A lysine on one helix of the target, an acylphosphatase from Motilimonas, stood out at this site: it offered a nanobody both a charged tip to pair with and a long hydrocarbon stem to lean on.

Target sequence: MAHIGVEVLVSGVVQGVGFRFFTTREAEKLEITGHVSNLADGDVRVEAYGDPANIKTLLAWLEHGPNSAKVAHLVAKEIPFKQVHAFTVE

Starting nanobody: QVQLVESGGGLVQAGDSLRLSCAASGRTSPIAAMAWFRQAPGKEREFVAAIRWSDGSTYYADSVRGRFTISKDNAKNTVNLRMNSLKSEDTAIYYCAATRLKSGGILARLFWYDYWGQGTQVTVSS

Predicted starting complex, target first:
């Protein structure tokens, strides 16, 4: 099955609550590569590449995030696959 | 759990219109989006149209844009597909699909949907 890429923008109380750390852990469990970063407007951005079923699982997790977060809104879009070898915090 | 039941398929002539409906039922199971996919004999199941429940945003495959209209009825958890100017190429089994995932922008992909109806046949003769 071909791997896909997605870009996800997460809004809410999502910075300063461990969001990037827990996202990295979830992505690694799912063999997803890419990165997560804090944006200047307070959102978190996730760029993720992997198997479609695993991407779906990650997106479902991101709708809620870690217990310390409050996800208000999540927008995902498909982006071209890019071969990267790890999931990192940026 | 969500159960999906399609209706409205049938045999029509090219140029005709047809309206499909899909009702979603189940316990407290808010639907985030619903879609129509179709599968012609010997082909892969392909995206037709989707509607996001929260804001009513609609998405269409290029092959049906301008001819098909997807709409929803929030009170009944029902999605409709009005198909105008039908062509023989539209002959297929039409499947209703649903997801509880709130993210948009991936609504055209099969993997996004966990709930599927059994399908309704649409046949367009010349």
């Amino acid at each position: 099955m071909a791997h896909i890429g997605v870009e996800v923008l997460v809004s809410g109380v999502v910075q300063g609550v461990g969001f990037r750390f827990f996202t990295t852990r979830e992505a690694e469990k799912l063999e997803i590569t890419g990165h997560v970063s804090n944006l200047a407007d307070g959102d978190v951005r996730v760029e993720a590449y992997g198997d479609p079923a695993n991407i779906k699982t990650l997106l479902a997790w991101l709708e809620h995030g870690p217990n310390s977060a409050k996800v208000a809104h999540l927008v995902a879009k498909e982006i071209p696959f890019k071969q990267v070898h790890a999931f990192t915090v940026e | 759990q969500v159960q999906l039941v399609e209706s409205g398929g049938g045999l029509v002539q090219a140029g005709d219109s047809l309206r499909l409906s899909c009702a979603a039922s189940g316990r407290t199971s808010p639907i985030a989006a619903m879609a129509w996919f179709r599968q012609a004999p010997g082909k892969e199941r392909e995206f037709v149209a989707a509607i996001r429940w929260s804001d009513g945003s609609t998405y269409y495959a290029d092959s049906v844009r301008g001819r098909f209209t997807i709409s929803k009825d929030n009170a009944k958890n029902t999605v409709n597909l009005r198909m105008n100017s039908l062509k023989s190429e539209d002959t297929a089994i039409y499947y209703c699909a649903a997801t509880r995932l709130k993210s948009g922008g991936i609504l055209a992909r099969l993997f996004w949907y966990d709930y599927w109806g059994q399908g309704t046949q649409v046949t367009v003769s010349s």

All structures and binding changes here were computed predictions, and none was observed experimentally. Numbering runs sequentially along each chain; residues from 100 upward belong to the binder's CDR3 loop, and the lower numbers discussed belong to the target.

That lysine, Lys56, initially met binder Leu101, Phe111 and Trp112 and formed a salt bridge with Asp114. Farther along the helix, target Glu63 made a backbone hydrogen bond with binder Lys102. On the neighboring strand, target Ala76 supported Ile106, and Glu78 paired with Arg109.

## Mutant 1: p.Gly104Lys

In silico, the p.Gly104Lys mutant's affinity declined relative to the starting nanobody. Gly104 had only grazed target Ala76, and with lysine there the binder could not be placed reliably. So faint an original contact did not explain the loss.

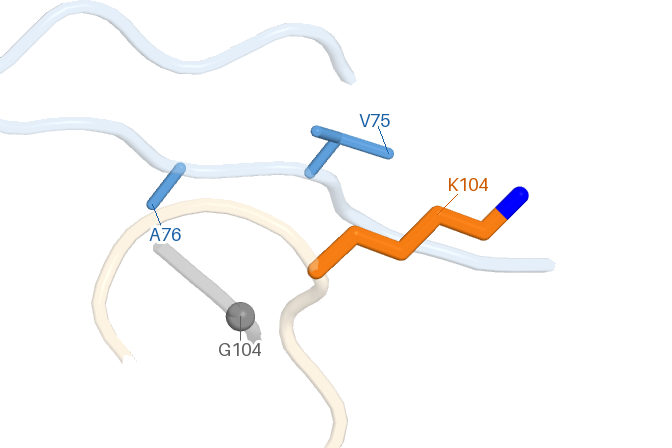
The p.Gly104Lys swap near target Val75 and Ala76, with the old side chain gray, the new one orange and target residues blue. Each close-up shows one of several predicted models, with close polar atoms joined by dashes; the text counts only contacts that most of the models share.

## Mutant 2: p.Lys102Tyr

The p.Lys102Tyr swap weakened predicted affinity for the target. Lys102 had made a backbone hydrogen bond with target Glu63, which tyrosine could in principle keep, but no dependable pose emerged. Losing a positive charge near that glutamate, or adding a rigid ring, may have been the cost.

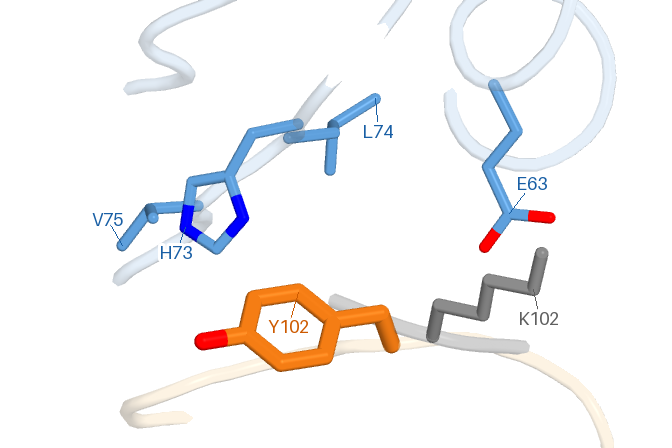
The p.Lys102Tyr swap beside target Glu63, His73, Leu74 and Val75.

## Mutant 3: p.Arg109Glu

For p.Arg109Glu, the computed binding verdict was strongly unfavorable. Arg109 had formed a salt bridge with target Glu78. The mutant's placement was uncertain, but two facing carboxylates would presumably have turned attraction into repulsion.

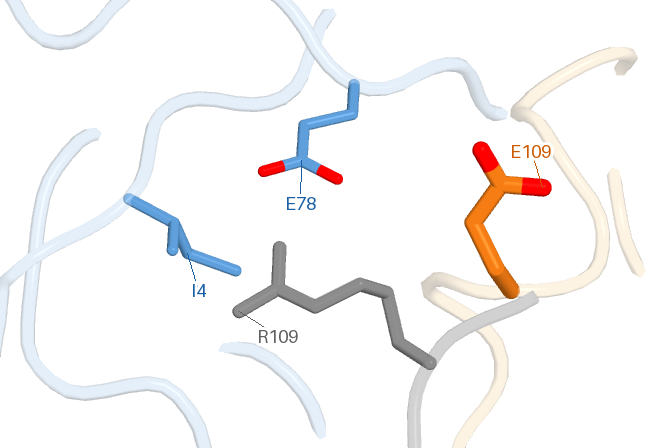
The p.Arg109Glu mutant laid onto the earlier pose, with target Ile4 and Glu78.

## Mutant 4: p.Phe111Leu and p.Asp114Asn

With p.Phe111Leu and p.Asp114Asn together, modelled affinity fell below that of the working design. Phe111 had rested against target Ile4, Pro52 and Lys56, while Asp114 paired with the lysine's charge. No convincing complex resulted, and either the smaller hydrophobe or the neutral amide could have been responsible.

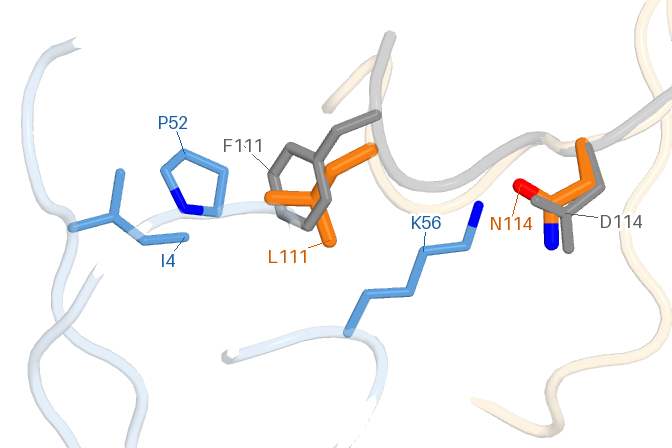
The p.Phe111Leu and p.Asp114Asn swaps overlaid on the earlier pose, with target Ile4, Pro52 and Lys56.

## Mutant 5: p.Arg100Gly and p.Gly105Lys

Combining p.Arg100Gly with p.Gly105Lys lowered expected affinity. Arg100 had brushed target Glu63, and Gly105 had skimmed the strand from Ala76 to Glu78. Shifting both a charge and a flexible point may have disturbed the loop, but the pose was unresolved and the two effects could not be separated.

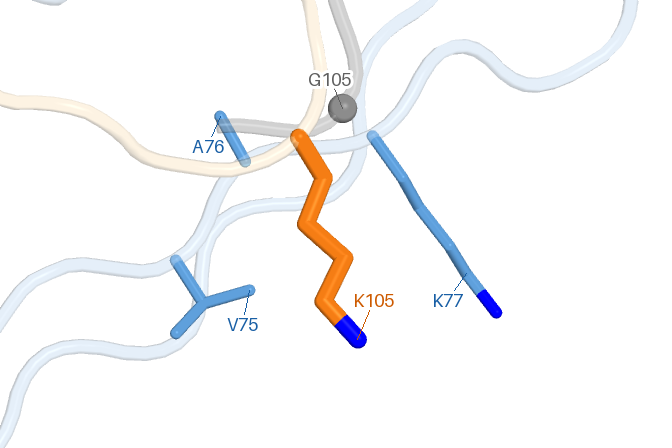
The p.Gly105Lys swap near target Val75, Ala76 and Lys77.

## Mutant 6: p.Gly105Ala

For p.Gly105Ala, the predicted effect on binding was neutral. Alanine settled against target Lys77, where glycine had hardly made contact. A methyl group seemed to fit without adding much, so the starting nanobody remained the working design.

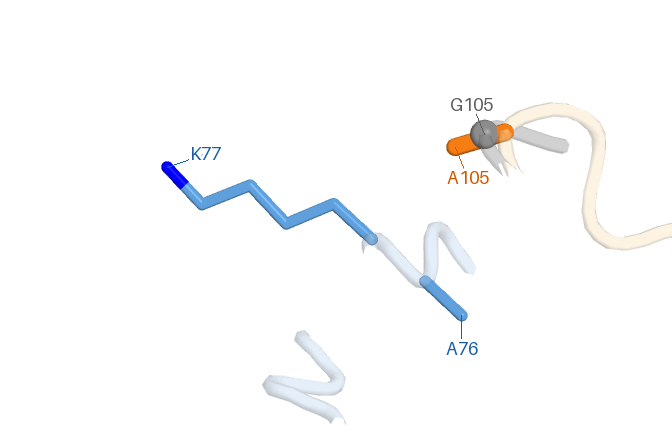
The p.Gly105Ala swap with target Ala76 and Lys77.

## Mutant 7: p.Phe111Trp

In silico, the p.Phe111Trp mutant's affinity improved greatly over the working design. Tryptophan kept the contacts with target Ile4, Pro52 and Lys56, including the backbone hydrogen bond, and also reached Glu78. The larger ring probably filled the space between helix and strands more fully. Elsewhere, binder Leu101 gained contact with target Leu59, and Ser103 with Leu74. The swap was carried forward.

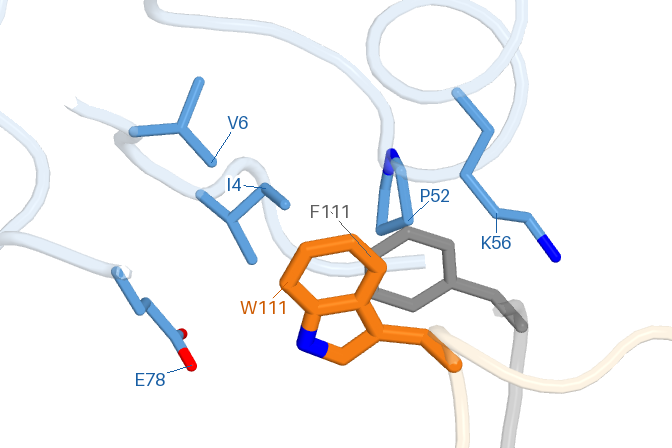
The p.Phe111Trp swap among target Ile4, Val6, Pro52, Lys56 and Glu78.

## Mutant 8: p.Gly104Leu

The p.Gly104Leu swap reduced predicted affinity. Gly104 by now shared a main-chain hydrogen bond with target Ala76. Leucine kept it, bonded likewise to Leu74 and lay against Val75, while binder Trp111 reached target Val6. These added contacts left the decline unexplained.

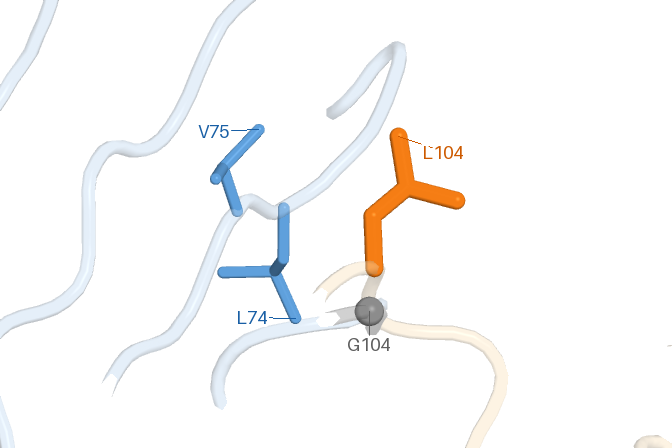
The p.Gly104Leu swap beside target Leu74 and Val75.

## Mutant 9: p.Gly104Pro

For p.Gly104Pro, the modelled binding verdict was unfavorable. The main-chain bond to target Ala76 disappeared, leaving only glancing contact with it and Leu74. Proline lacks an amide hydrogen, which likely spoiled pairing with the strand, and a new backbone bond between binder Ser103 and target Glu63 did not compensate.

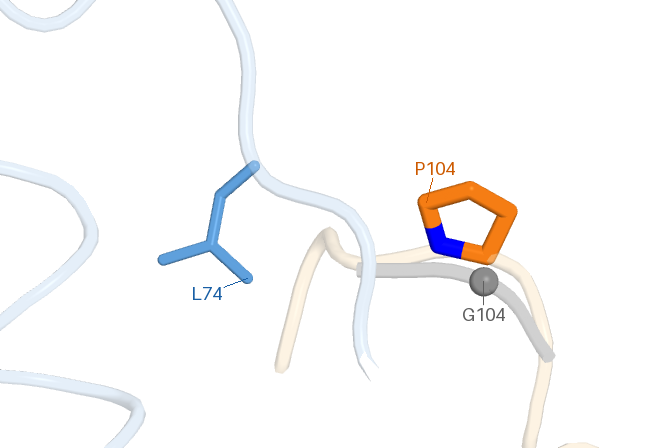
The p.Gly104Pro swap next to target Leu74.

## Mutant 10: p.Lys102Tyr

Retried alongside Trp111, p.Lys102Tyr sent computed affinity far below the working design's. Lys102 had both leaned on target Glu63 and made a backbone bond with it, whereas the mutant had no trustworthy pose. Again, a flexible, positive side chain seemed better suited to this acidic neighbor.

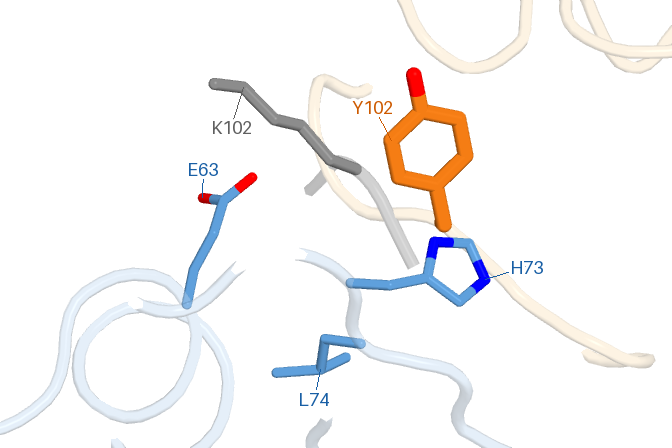
The p.Lys102Tyr swap with target Glu63, His73 and Leu74.

## Mutant 11: p.Leu101Asp

The p.Leu101Asp swap sharply weakened expected affinity. Leu101 had covered a nonpolar patch of the target helix formed by Lys56, Leu59 and Ala60. The new complex was poorly defined, but a short, charged aspartate would plausibly have lost that coverage and been costly to bury.

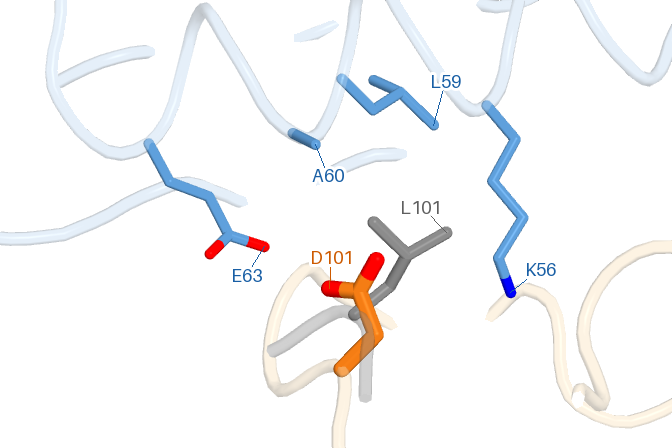
The p.Leu101Asp swap facing target Lys56, Leu59, Ala60 and Glu63.

## Mutant 12: p.Ser103Thr

For p.Ser103Thr, the predicted binding verdict was favorable. Serine had simply rested on target Leu74. Threonine extended that contact to Val75 and Ala76 and made both backbone and side-chain hydrogen bonds with Glu63, while binder Gly104 gained a main-chain bond to Leu74. A hydroxyl and a methyl together apparently suited this junction of acidic and nonpolar surfaces. The swap joined the working design.

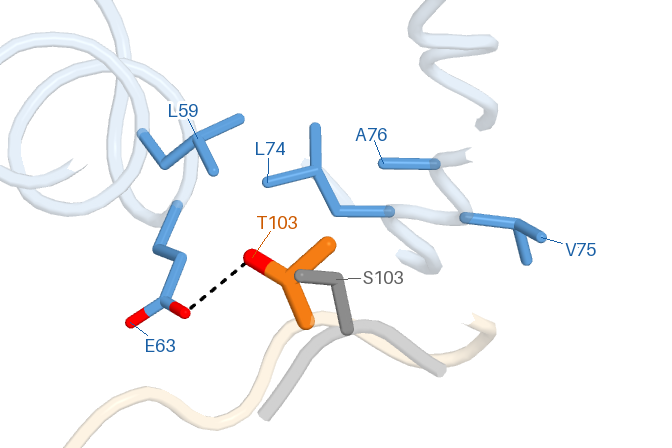
The p.Ser103Thr swap among target Leu59, Glu63, Leu74, Val75 and Ala76.

## Mutant 13: p.Gly104Lys and p.Leu107Ile

In silico, p.Gly104Lys with p.Leu107Ile raised affinity above the working design's, and both were kept. Lys104 preserved glycine's main-chain bonds to target Leu74 and Ala76, and neither residue at 107 touched the target consistently, so the contacts offered no explanation. Lys104 alone had fared worse in the starting nanobody; the intervening swaps, Ile107 or both may have made the difference.

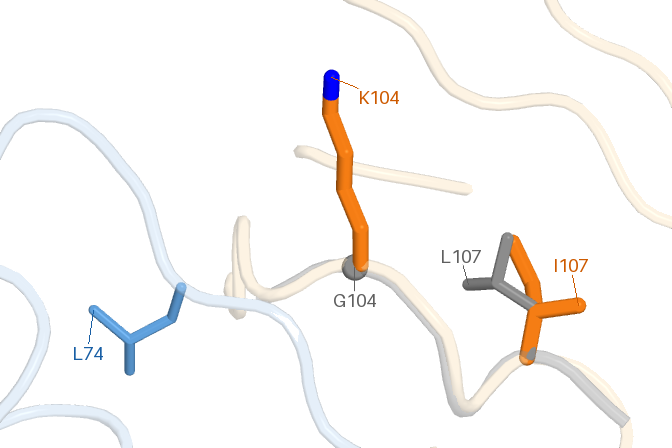
The p.Gly104Lys and p.Leu107Ile swaps, with target Leu74.

## Mutant 14: p.Ile106Tyr

The p.Ile106Tyr swap cut modelled affinity severely. Ile106 had nestled against target Ala76 and Lys77, and no reliable arrangement was found with tyrosine. Its long ring may have been too bulky so close to the strand.

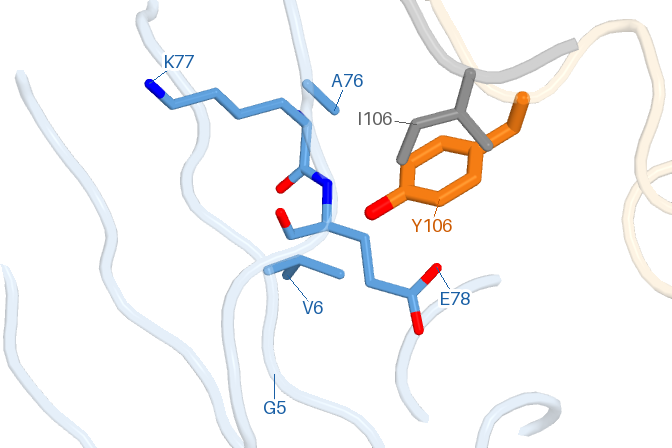
The p.Ile106Tyr swap near target Gly5, Val6, Ala76, Lys77 and Glu78.

## Mutant 15: p.Thr103Val

For p.Thr103Val, the computed effect on binding was unfavorable. Valine retained the contacts from target Leu74 to Ala76 and the backbone bond with Glu63, but its side chain merely pressed against that glutamate. Since the two residues are nearly the same shape, this pointed to the hydroxyl's hydrogen bond as a contributor.

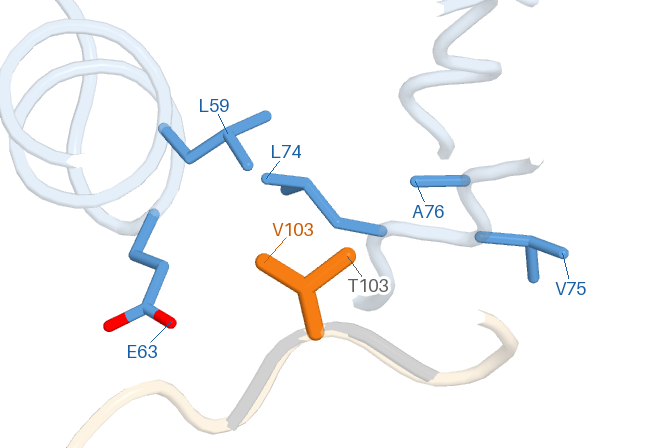
The p.Thr103Val swap among target Leu59, Glu63, Leu74, Val75 and Ala76.

## Mutant 16: p.Leu110Val

The p.Leu110Val swap improved predicted affinity and entered the working design. Neither side chain made lasting contact with the target, so the interface did not account for the gain. An effect on loop shape was one possibility.

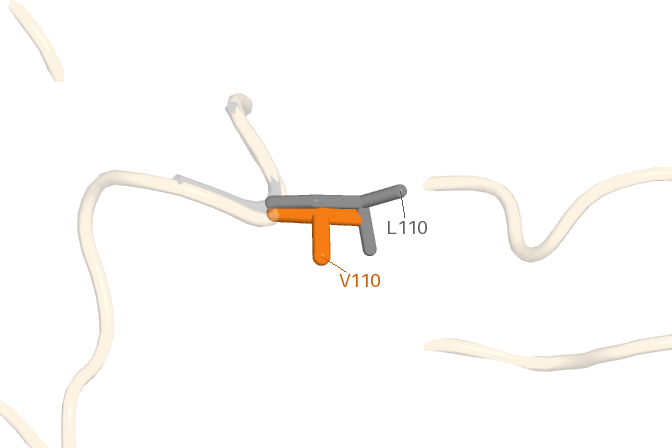
The p.Leu110Val swap, with no target residue near enough to draw.

## Mutant 17: p.Arg109Ser

In silico, the p.Arg109Ser mutant's affinity dropped steeply relative to the working design. A hydrogen bond replaced the salt bridge to target Glu78. Binder Leu101 lost its contact with target Leu59, Thr103 left Val75, and Trp111 no longer lay against Lys56. Although Lys104 picked up Val75, and Trp111 reached Val6 and Ile55, the shifts suggested that arginine had helped seat the whole loop.

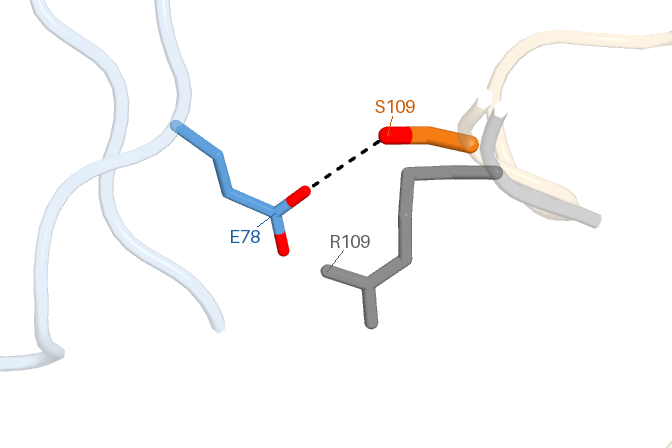
The p.Arg109Ser swap opposite target Glu78.

## Mutant 18: p.Arg109His

For p.Arg109His, the predicted binding verdict was strongly unfavorable. The salt-bridged arrangement with target Glu78 gave way to an uncertain pose. Histidine, shorter and mostly uncharged at neutral pH, probably supplied neither arginine's reach nor its charge.

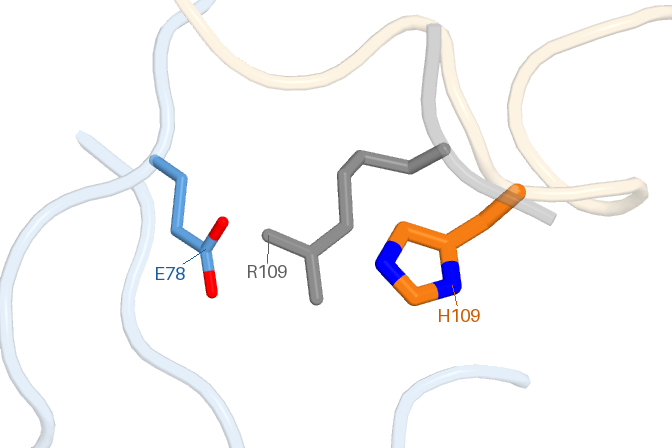
The p.Arg109His swap opposite target Glu78.

## The final design and the target's preferences

The best design overall was mutant 16, carrying p.Ser103Thr, p.Gly104Lys, p.Leu107Ile, p.Leu110Val and p.Phe111Trp. It was predicted to bind far better than the starting nanobody, through a confidently modelled interface.

Final sequence: QVQLVESGGGLVQAGDSLRLSCAASGRTSPIAAMAWFRQAPGKEREFVAAIRWSDGSTYYADSVRGRFTISKDNAKNTVNLRMNSLKSEDTAIYYCAATRLKTKGIIARVWWYDYWGQGTQVTVSS

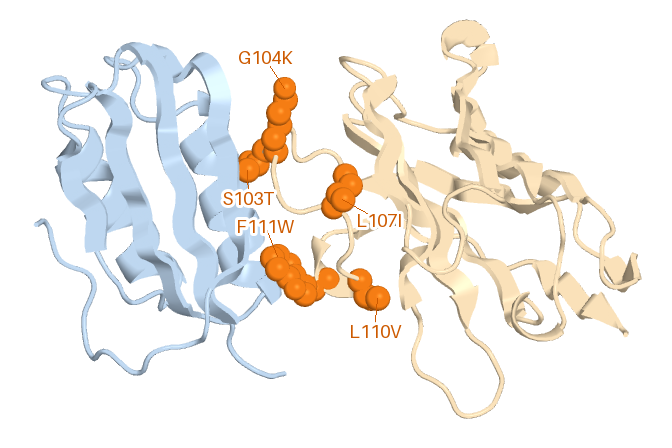
The final complex, with the target pale blue, the binder pale orange and side chains changed from the start as orange spheres.

The predictions favored a CDR3 spanning the target's helix and adjacent strand, with hydrophobic contacts flanked by polar anchors. Position 111 did best with a large aromatic against target Ile4, Pro52, Lys56 and Glu78. Position 103 favored threonine, offering a hydroxyl to Glu63 and nonpolar surface to the strand, and position 109 favored arginine's long, positive side chain opposite Glu78. Aliphatic Leu101 and Ile106 covered helix and strand, with Lys102 beside Glu63.

Position 104 engaged the strand through its backbone, and lysine there was favored only in a later design alongside Ile107. Val110 helped without steady contact. Trp112 against target Leu59 and Asp114 opposite Lys56 completed the interface, though neither was tested alone.

The predictions argued against glutamate, serine or histidine at 109, aspartate at 101, tyrosine at 102 or 106, valine at 103, and proline or leucine at 104. As that leucine showed, extra contacts did not guarantee stronger predicted binding.